A nanobody against a RelE/StbE family toxin

The target is an addiction module toxin of the RelE/StbE family from the Patescibacteria group, possibly a single domain of it: MQNKYFVYIPKKPRKSVIKIPQPWQKRILDVLTALETNPFLGEKMHADMADRRKIVIWPYRIIYRIKEKEGIIEVLEIDHRQNMPYK

The starting binder is a nanobody: QVQLVESGGGLVQAGDSLRLSCAASGRTFSNYAMAWFRQAPGKEREFVAAISWSSGSTYYADSVRGRFTISKDNAKNTVNLRMNSLKSEDTAIYYCAAIDFVFGPPIRRADEYDYWGQGTQVTVSS

In silico complex, binder last:
């Protein structure tokens, strides 16, 4: 049976997505929809961010984590790659 | 900016029907939800009904299921709440709210909604 995750976008990343022009905004939203049934789509991050995953939709990056017990995907950041803090 | 304007409130008698409307302006549709919340005197704002704009799926609080119907009109960018079989406990200020980028069922918590109307009073007398 396919389990469906609830994709949650907090206020800060929601404000970021609003500012992203088409067609990148739609591409980002399509990827977030796909996470509902494919939560491990993103690449595992390393070091102090090992609990997180990333997806690149150039020039943007999505960072999220999976709360498996709750069935939640929490979107942590959506931003332009050049504007994101180096980690 | 998103602006939400409610209309249709008023004084009615128990058993009556009433239709609320919420007009949204300031943007085009993209994976968002619109909802109705209500606040009775001395109570916290509570979820009433929501509609996911992209899917058209509707969601209701248990207290109104079967009596209230939420619908949307894409051409007018409006959301409507048809309230049938009104009871005195339905007396409240009804607020229209909206949230961007909802995937799956709309969130039922008022503090998650980014945009709010000024509210419209519904009073149900016995």
């Amino acid at each position: 049976m396919q389990n469906k995750y609830f994709v949650y976008i907090p206020k800060k990343p929601r404000k970021s997505v609003i500012k992203i022009p088409q067609p990148w905004q739609k591409r980002i939203l399509d990827v977030l929809t796909a996470l509902e049934t494919n939560p491990f789509l993103g690449e595992k991050m390393h070091a102090d961010m090992a609990d997180r995953r990333k997806i690149v939709i150039w020039p943007y990056r999505i960072i999220y984590r999976i709360k498996e017990k709750e069935g939640i995907i929490e979107v942590l950041e959506i931003d332009h790659r050049q504007n994101m803090p180096y980690k | 900016q998103v602006q939400l304007v409610e209309s249709g409130g008023g004084l009615v008698q128990a058993g009556d029907s009433l239709r609320l409307s919420c007009a949204a302006s300031g943007r085009t549709f993209s994976n968002y939800a619109m909802a109705w919340f209500r606040q009775a005197p001395g109570k916290e704002r509570e979820f009433v009904a929501a509609i996911s704009w992209s899917s058209g799926s509707t969601y209701y609080a248990d207290s109104v299921r079967g009596r209230f119907t939420i619908s949307k009109d894409n051409a007018k960018n409006t959301v409507n709440l048809r309230m049938n079989s009104l009871k005195s406990e339905d007396t409240a200020i009804y607020y229209c709210a909206a949230i961007d980028f909802v995937f799956g069922p709309p969130i039922r918590r008022a503090d998650e909604y980014d945009y709010w109307g000024q509210g419209t009073q519904v009073t149900v007398s016995s």

Numbering runs sequentially along each chain and follows no antibody scheme. All structures and binding outcomes here are computed predictions, with no measurements behind them.

The target site joins a strand (F6, V7, Y8) and the loop residue I9 to a helical surface. That surface offers hydrophobic V17, I18, L29 and L32, polar Q25 and T33, and charged K11, R14 and E36. The nanobody engages it mainly through CDR3. Binder F101 lies against target R14, V17, I18 and L29, binder F103 spans strand and helix, and binder I107 covers target F6 and Y8. Binder I99 rests on target R14, which forms salt bridges with binder E112 and D114.

Round 1 makes F103I, and predicted affinity is about the same. The phenylalanine touches target V7, I9, L29, L32 and T33, while the smaller isoleucine keeps V7 and L32 and reaches E36. Either hydrophobic shape seems acceptable here. The starting design remains the running best.

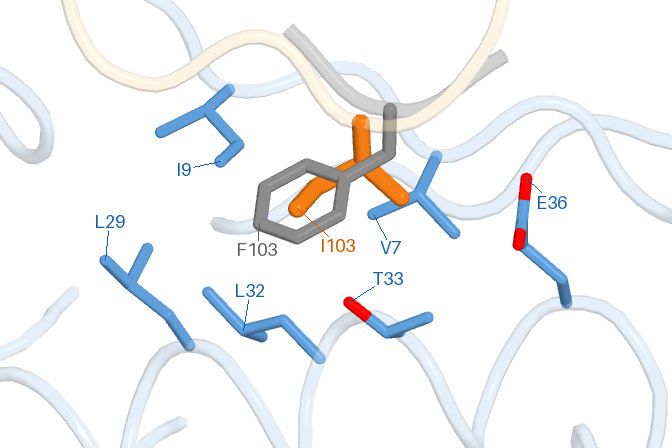
F103I beside target V7, I9, L29, L32, T33 and E36, with the old side chain gray, the new one orange and target residues blue. Dashes in these pictures mark polar contacts in a single prediction; the text counts only contacts that most of the models share.

Round 2 tries R27I + Y115I, and predicted binding is weaker. Binder R27, in CDR1, and Y115, in CDR3, only graze target I18, yet the variant cannot be placed reliably on the target. Such light contacts do not explain the loss. Neither edit is kept.

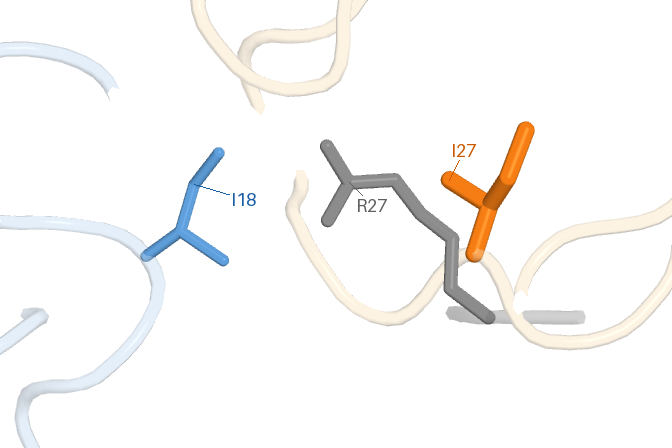
R27I near target I18.

In round 3, Y115S gives a poorer predicted binder and is dropped. The tyrosine merely brushes target I18, and the serine variant has no dependable pose. Since both variants lacking this ring fare worse, it may help support the binder's own loop.

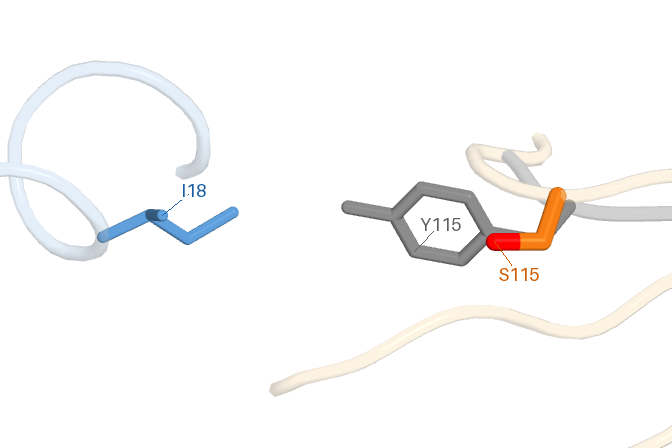
Y115S near target I18.

Round 4 brings I99Q, which leaves predicted binding essentially unchanged and is not adopted. Glutamine lies against target R14 as isoleucine does, suggesting that this contact does not require a purely hydrophobic partner.

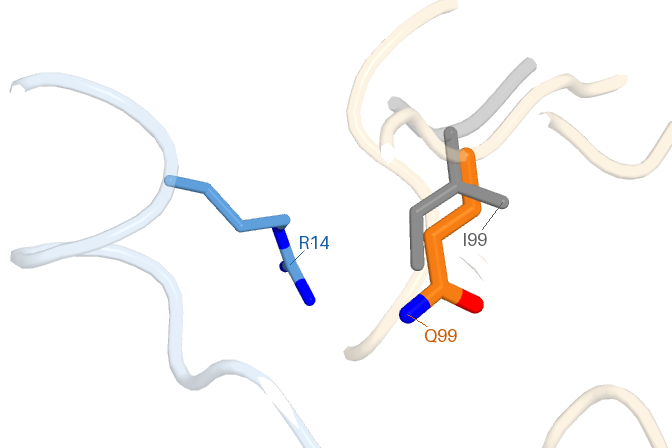
I99Q beside target R14.

With F101Y in round 5, predicted affinity is lower. The phenylalanine sits among target R14, V17, I18 and L29, whereas the tyrosine variant's placement is uncertain. Tyrosine adds only a hydroxyl, which may be too bulky or too costly to strip of water in this largely nonpolar patch. F101 stays.

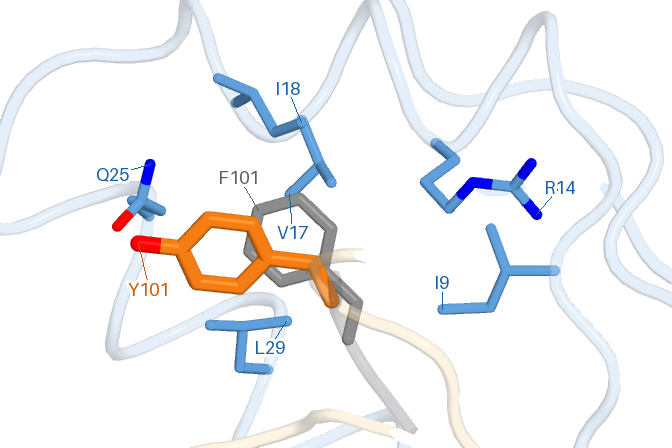
F101Y among target R14, V17, I18 and L29.

Round 6 combines N31Y + E112M, a pair predicted to diminish binding greatly. Binder N31 only skims target L29 and T33. Binder E112 lies against target Y8 and hydrogen-bonds to it, and holds target R14 through a salt bridge and a backbone hydrogen bond. The variant finds no convincing pose and is discarded. Losing the carboxylate is the likelier cause, although the edits are not separated.

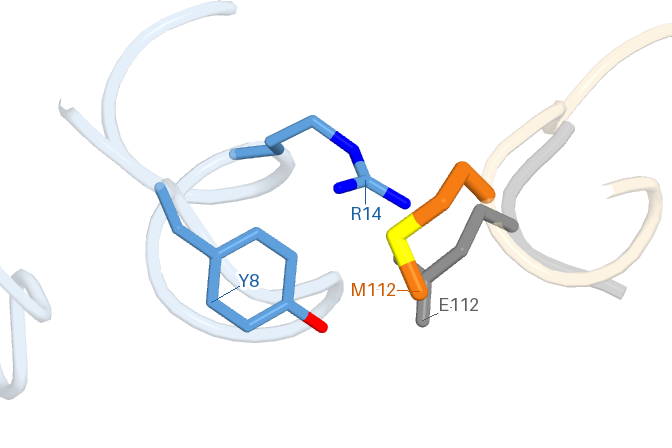
E112M with target Y8 and R14, the variant overlaid on the earlier design's pose.

Round 7 makes I99P, and predicted binding is much weaker. The isoleucine's contact with target R14 gives way to an uncertain arrangement. Because glutamine is tolerated here, the trouble probably lies in proline's restricted backbone and missing amide hydrogen near the start of CDR3. The edit is dropped.

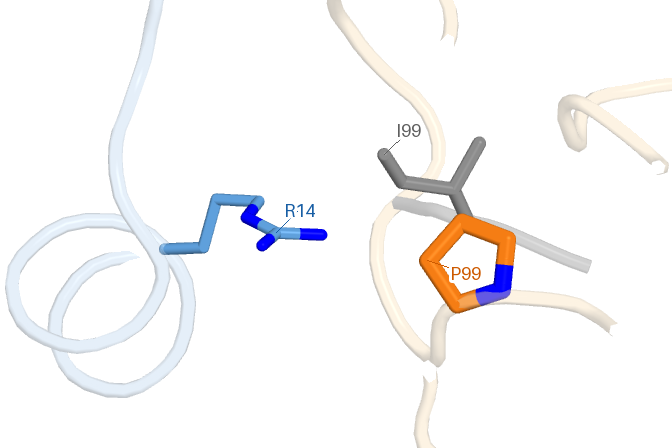
I99P beside target R14.

In round 8, I99R is a better predicted binder and becomes the running best. Arginine still lies against target R14 and adds a hydrogen bond to the backbone of target I9. Binder F101 also gains contact with I9, while binder E112 loses its backbone hydrogen bond to R14. The gains seem to outweigh placing two positive charges together, perhaps helped by the binder's nearby acidic residues.

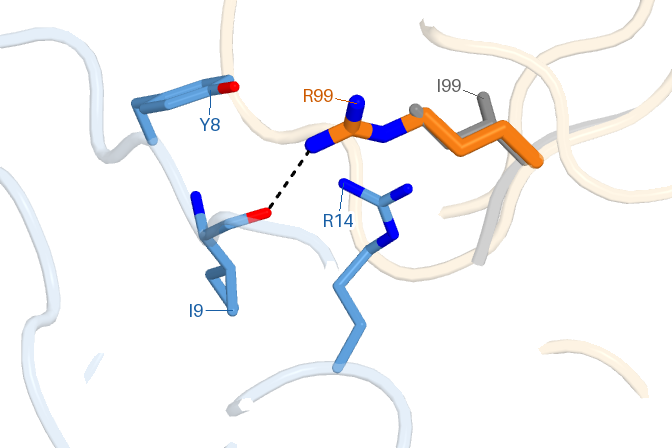
I99R with target Y8, I9 and R14.

Round 9 adds D100L + F103I, and predicted affinity is higher, so both are carried forward. The aspartate scarcely reaches target R14 and I18, whereas leucine settles against I18. At binder position 103, isoleucine keeps target V7, L32, T33 and E36 but gives up I9. Elsewhere, binder F29 gains target I18, binder F101 trades target I9 for Q25, and binder I107 takes over from P105 on target F6. F103I alone was neutral in the starting design, so a nonpolar partner for I18 is a plausible source of the gain, but D100L is not tested alone.

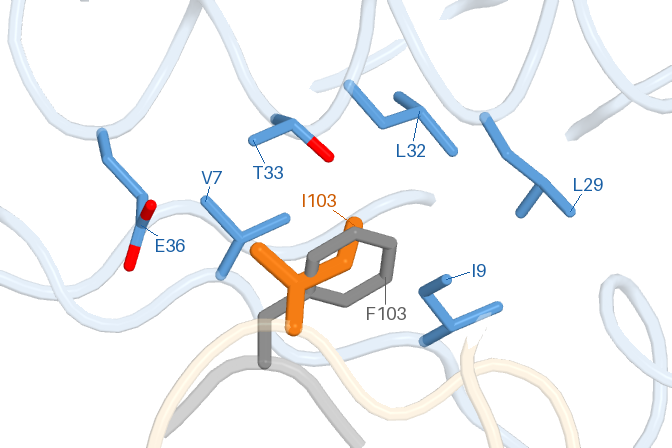
F103I among target V7, I9, L32, T33 and E36.

Round 10 tries R99K + I103L, which yields a far poorer predicted binder and is set aside. No trustworthy pose emerges. Lysine may fail to reproduce the arginine's hydrogen bond to the target I9 backbone, and leucine, branching farther out than isoleucine, may fit target V7 and L32 less well. Conserving charge and hydrophobicity is evidently not enough.

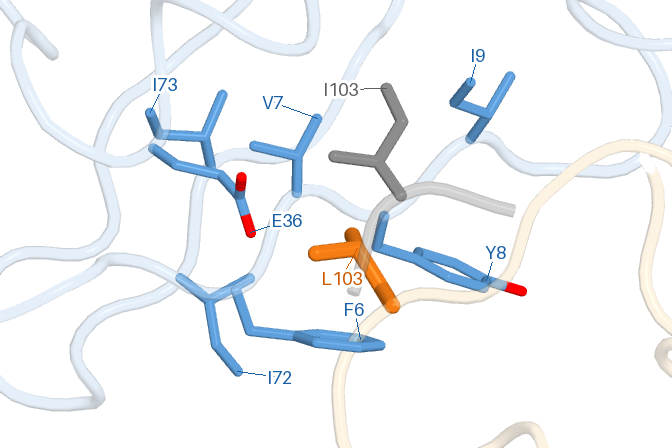
I103L near target F6, V7, Y8, I9 and E36, the variant overlaid on the earlier design's pose.

With F101R + D114E in round 11, predicted affinity is far lower. One edit puts a charge where a ring met target V17, I18 and L29, and the other lengthens the acid paired with target R14. Either could upset the fit, and the modelled complex is too uncertain to say which. Both are dropped.

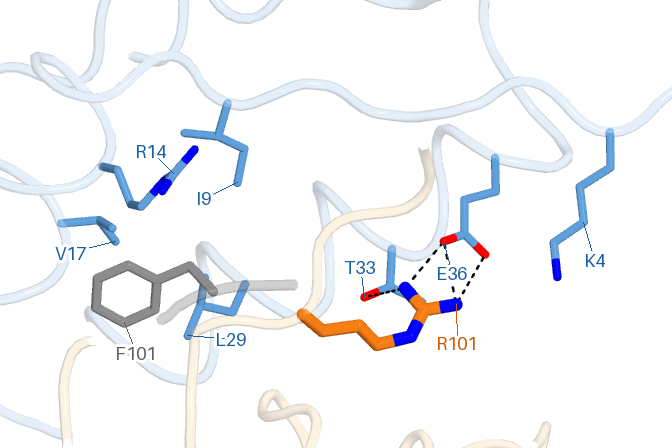
F101R with target I9, R14, V17 and L29.

Round 12 makes R99Y + F101I + D114G, and predicted binding is much weaker. The edits remove the arginine that bonds to target I9, the ring on the helical patch and an acid that pairs with target R14. The variant has no reliable placement, so the loss cannot be apportioned. The running best is unchanged.

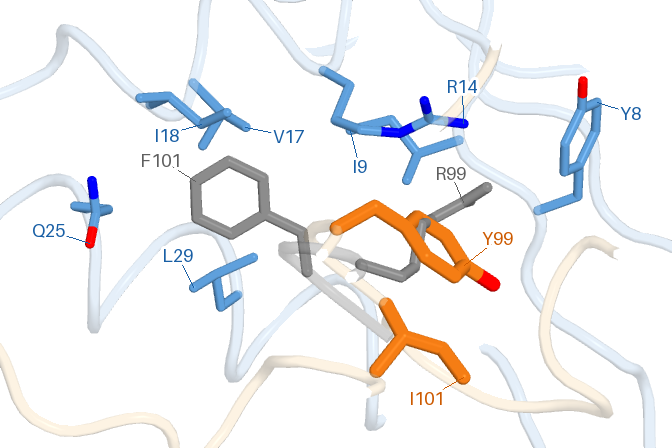
F101I and R99Y with target I9, R14, V17, I18 and L29.

Round 13 makes R99I + I107V + Y113P, a set predicted to boost binding, and this becomes the running best. The restored isoleucine gives up the hydrogen bond to target I9 and only grazes R14, but it removes the pairing of like charges. Valine covers target F6 and Y8 as isoleucine did. Binder Y113 had no steady contact, whereas P113 makes a backbone hydrogen bond to target K11, as binder D111 now does too. Binder I103 also gains target I9, and binder P105 regains target F6. Proline may steady the loop so that its carbonyls face K11, although no single edit can be credited.

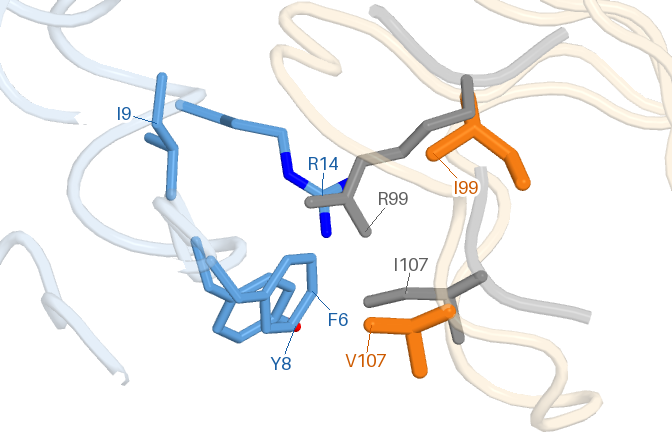
I107V and R99I with target F6, Y8, I9 and R14.

In round 14, G104S + D111Y gives a far poorer predicted binder and is rejected. Where glycine hardly touched the target, serine lies against F6 and V7 and hydrogen-bonds to the V7 backbone and to E36. Tyrosine meets target F6 and Y8 but loses the aspartate's backbone bond to K11. Binder P105 leaves target F6, binder V107 leaves target Y8, and binder E112 loses its hydrogen bond to Y8 while gaining contact with K11. The new contacts appear to displace more valuable ones.

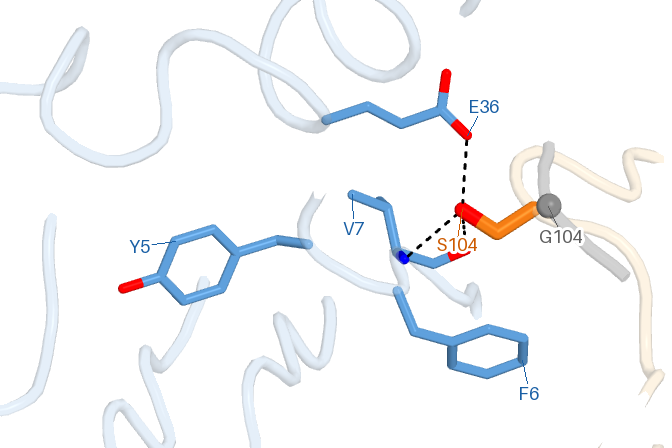
G104S beside target Y5, F6, V7 and E36.

Round 15 tries F29K + N31K + E112T, and predicted affinity is far lower. Binder F29 and N31 rest on target I18 and L29 respectively, nonpolar surfaces that probably suit lysine poorly. Threonine cannot replace the glutamate's salt bridge to target R14 and may be too short to reach Y8. As in round 6, a variant without E112 has no credible pose, though other edits again accompany its loss. None is kept.

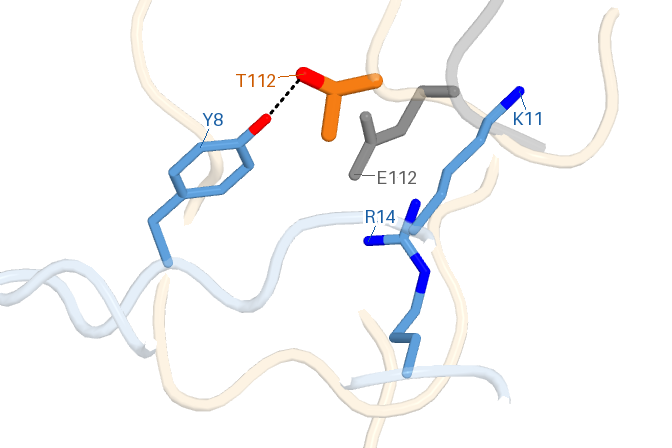
E112T with target Y8, K11 and R14.

Round 16 brings F101L + I103F + V107I, which is predicted to diminish binding sharply and is discarded. Binder residue 101 leaves its helical patch for target I9 and L32, residue 103 now touches only target F6, and residue 107 loses steady contact. Binder R27 also loses a hydrogen bond to the target I18 backbone. F103 and I107 both served in earlier designs, so suspicion falls on F101L, although they may fit the altered loop differently.

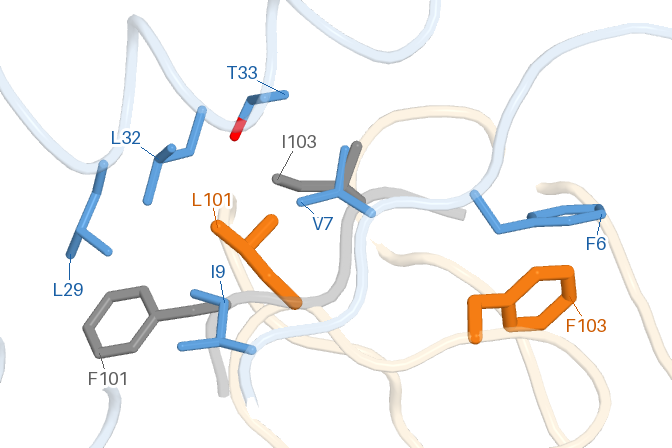
F101L and I103F with target F6, V7, I9 and L32, the old binder overlaid on the new pose.

With D114Y in round 17, predicted binding is much weaker, and the edit is dropped. The aspartate lies against target R14 and forms a salt bridge with it, while the tyrosine variant cannot be positioned with confidence. This edit isolates position 114 and suggests that its negative charge, its small size or both matter.

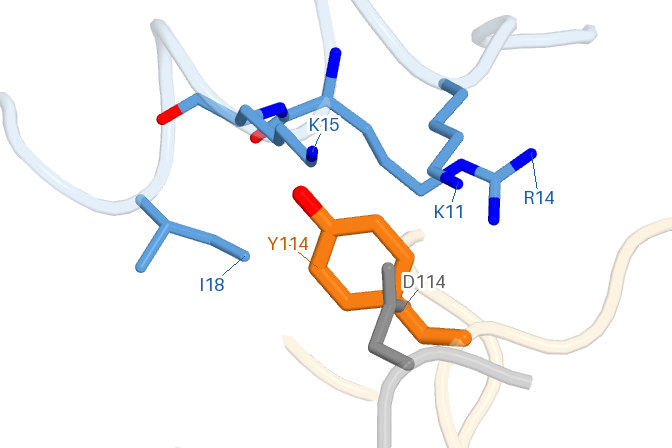
D114Y with target K11, R14, K15 and I18.

The overall best is the design from round 13, a far better predicted binder than the start, from which it differs by D100L + F103I + I107V + Y113P: QVQLVESGGGLVQAGDSLRLSCAASGRTFSNYAMAWFRQAPGKEREFVAAISWSSGSTYYADSVRGRFTISKDNAKNTVNLRMNSLKSEDTAIYYCAAILFVIGPPVRRADEPDYWGQGTQVTVSS

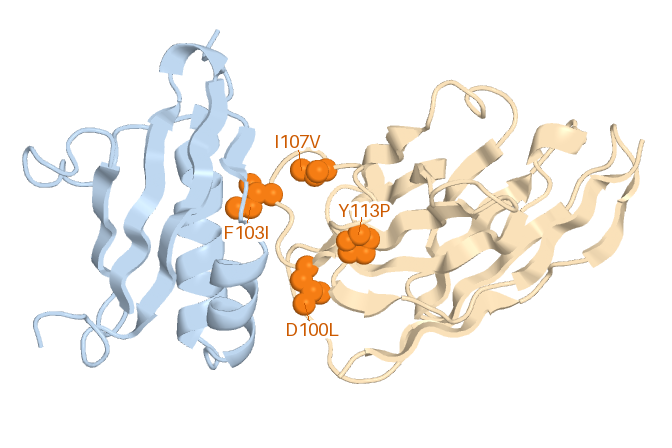
The whole final complex, with the target pale blue, the binder pale orange and the side chains that differ from the start as orange spheres.

Against this target, the predictions favor a CDR3 that lays nonpolar side chains across the helical surface and the strand. They prefer phenylalanine at binder position 101, against target V17, I18 and L29, and every variant replacing it fares worse. Binder L100 covers target I18, joined by R27 and F29 from CDR1. Isoleucine at 103 spans target V7, I9 and L32, and a small branched residue at 107 meets target F6 and Y8.

On the polar side, the predictions favor binder E112 and D114 as acidic partners for target R14, with E112 also bonding to target Y8, and a backbone at 111 and 113 that reaches target K11. Binder position 99 accepts isoleucine, glutamine or arginine. The predictions argue against proline at 99, removing either acid, replacing binder Y115, and putting polar or charged groups at 101. With less certainty, they also disfavor lysines at 29 and 31, and new contacts on the target strand that displace those already there.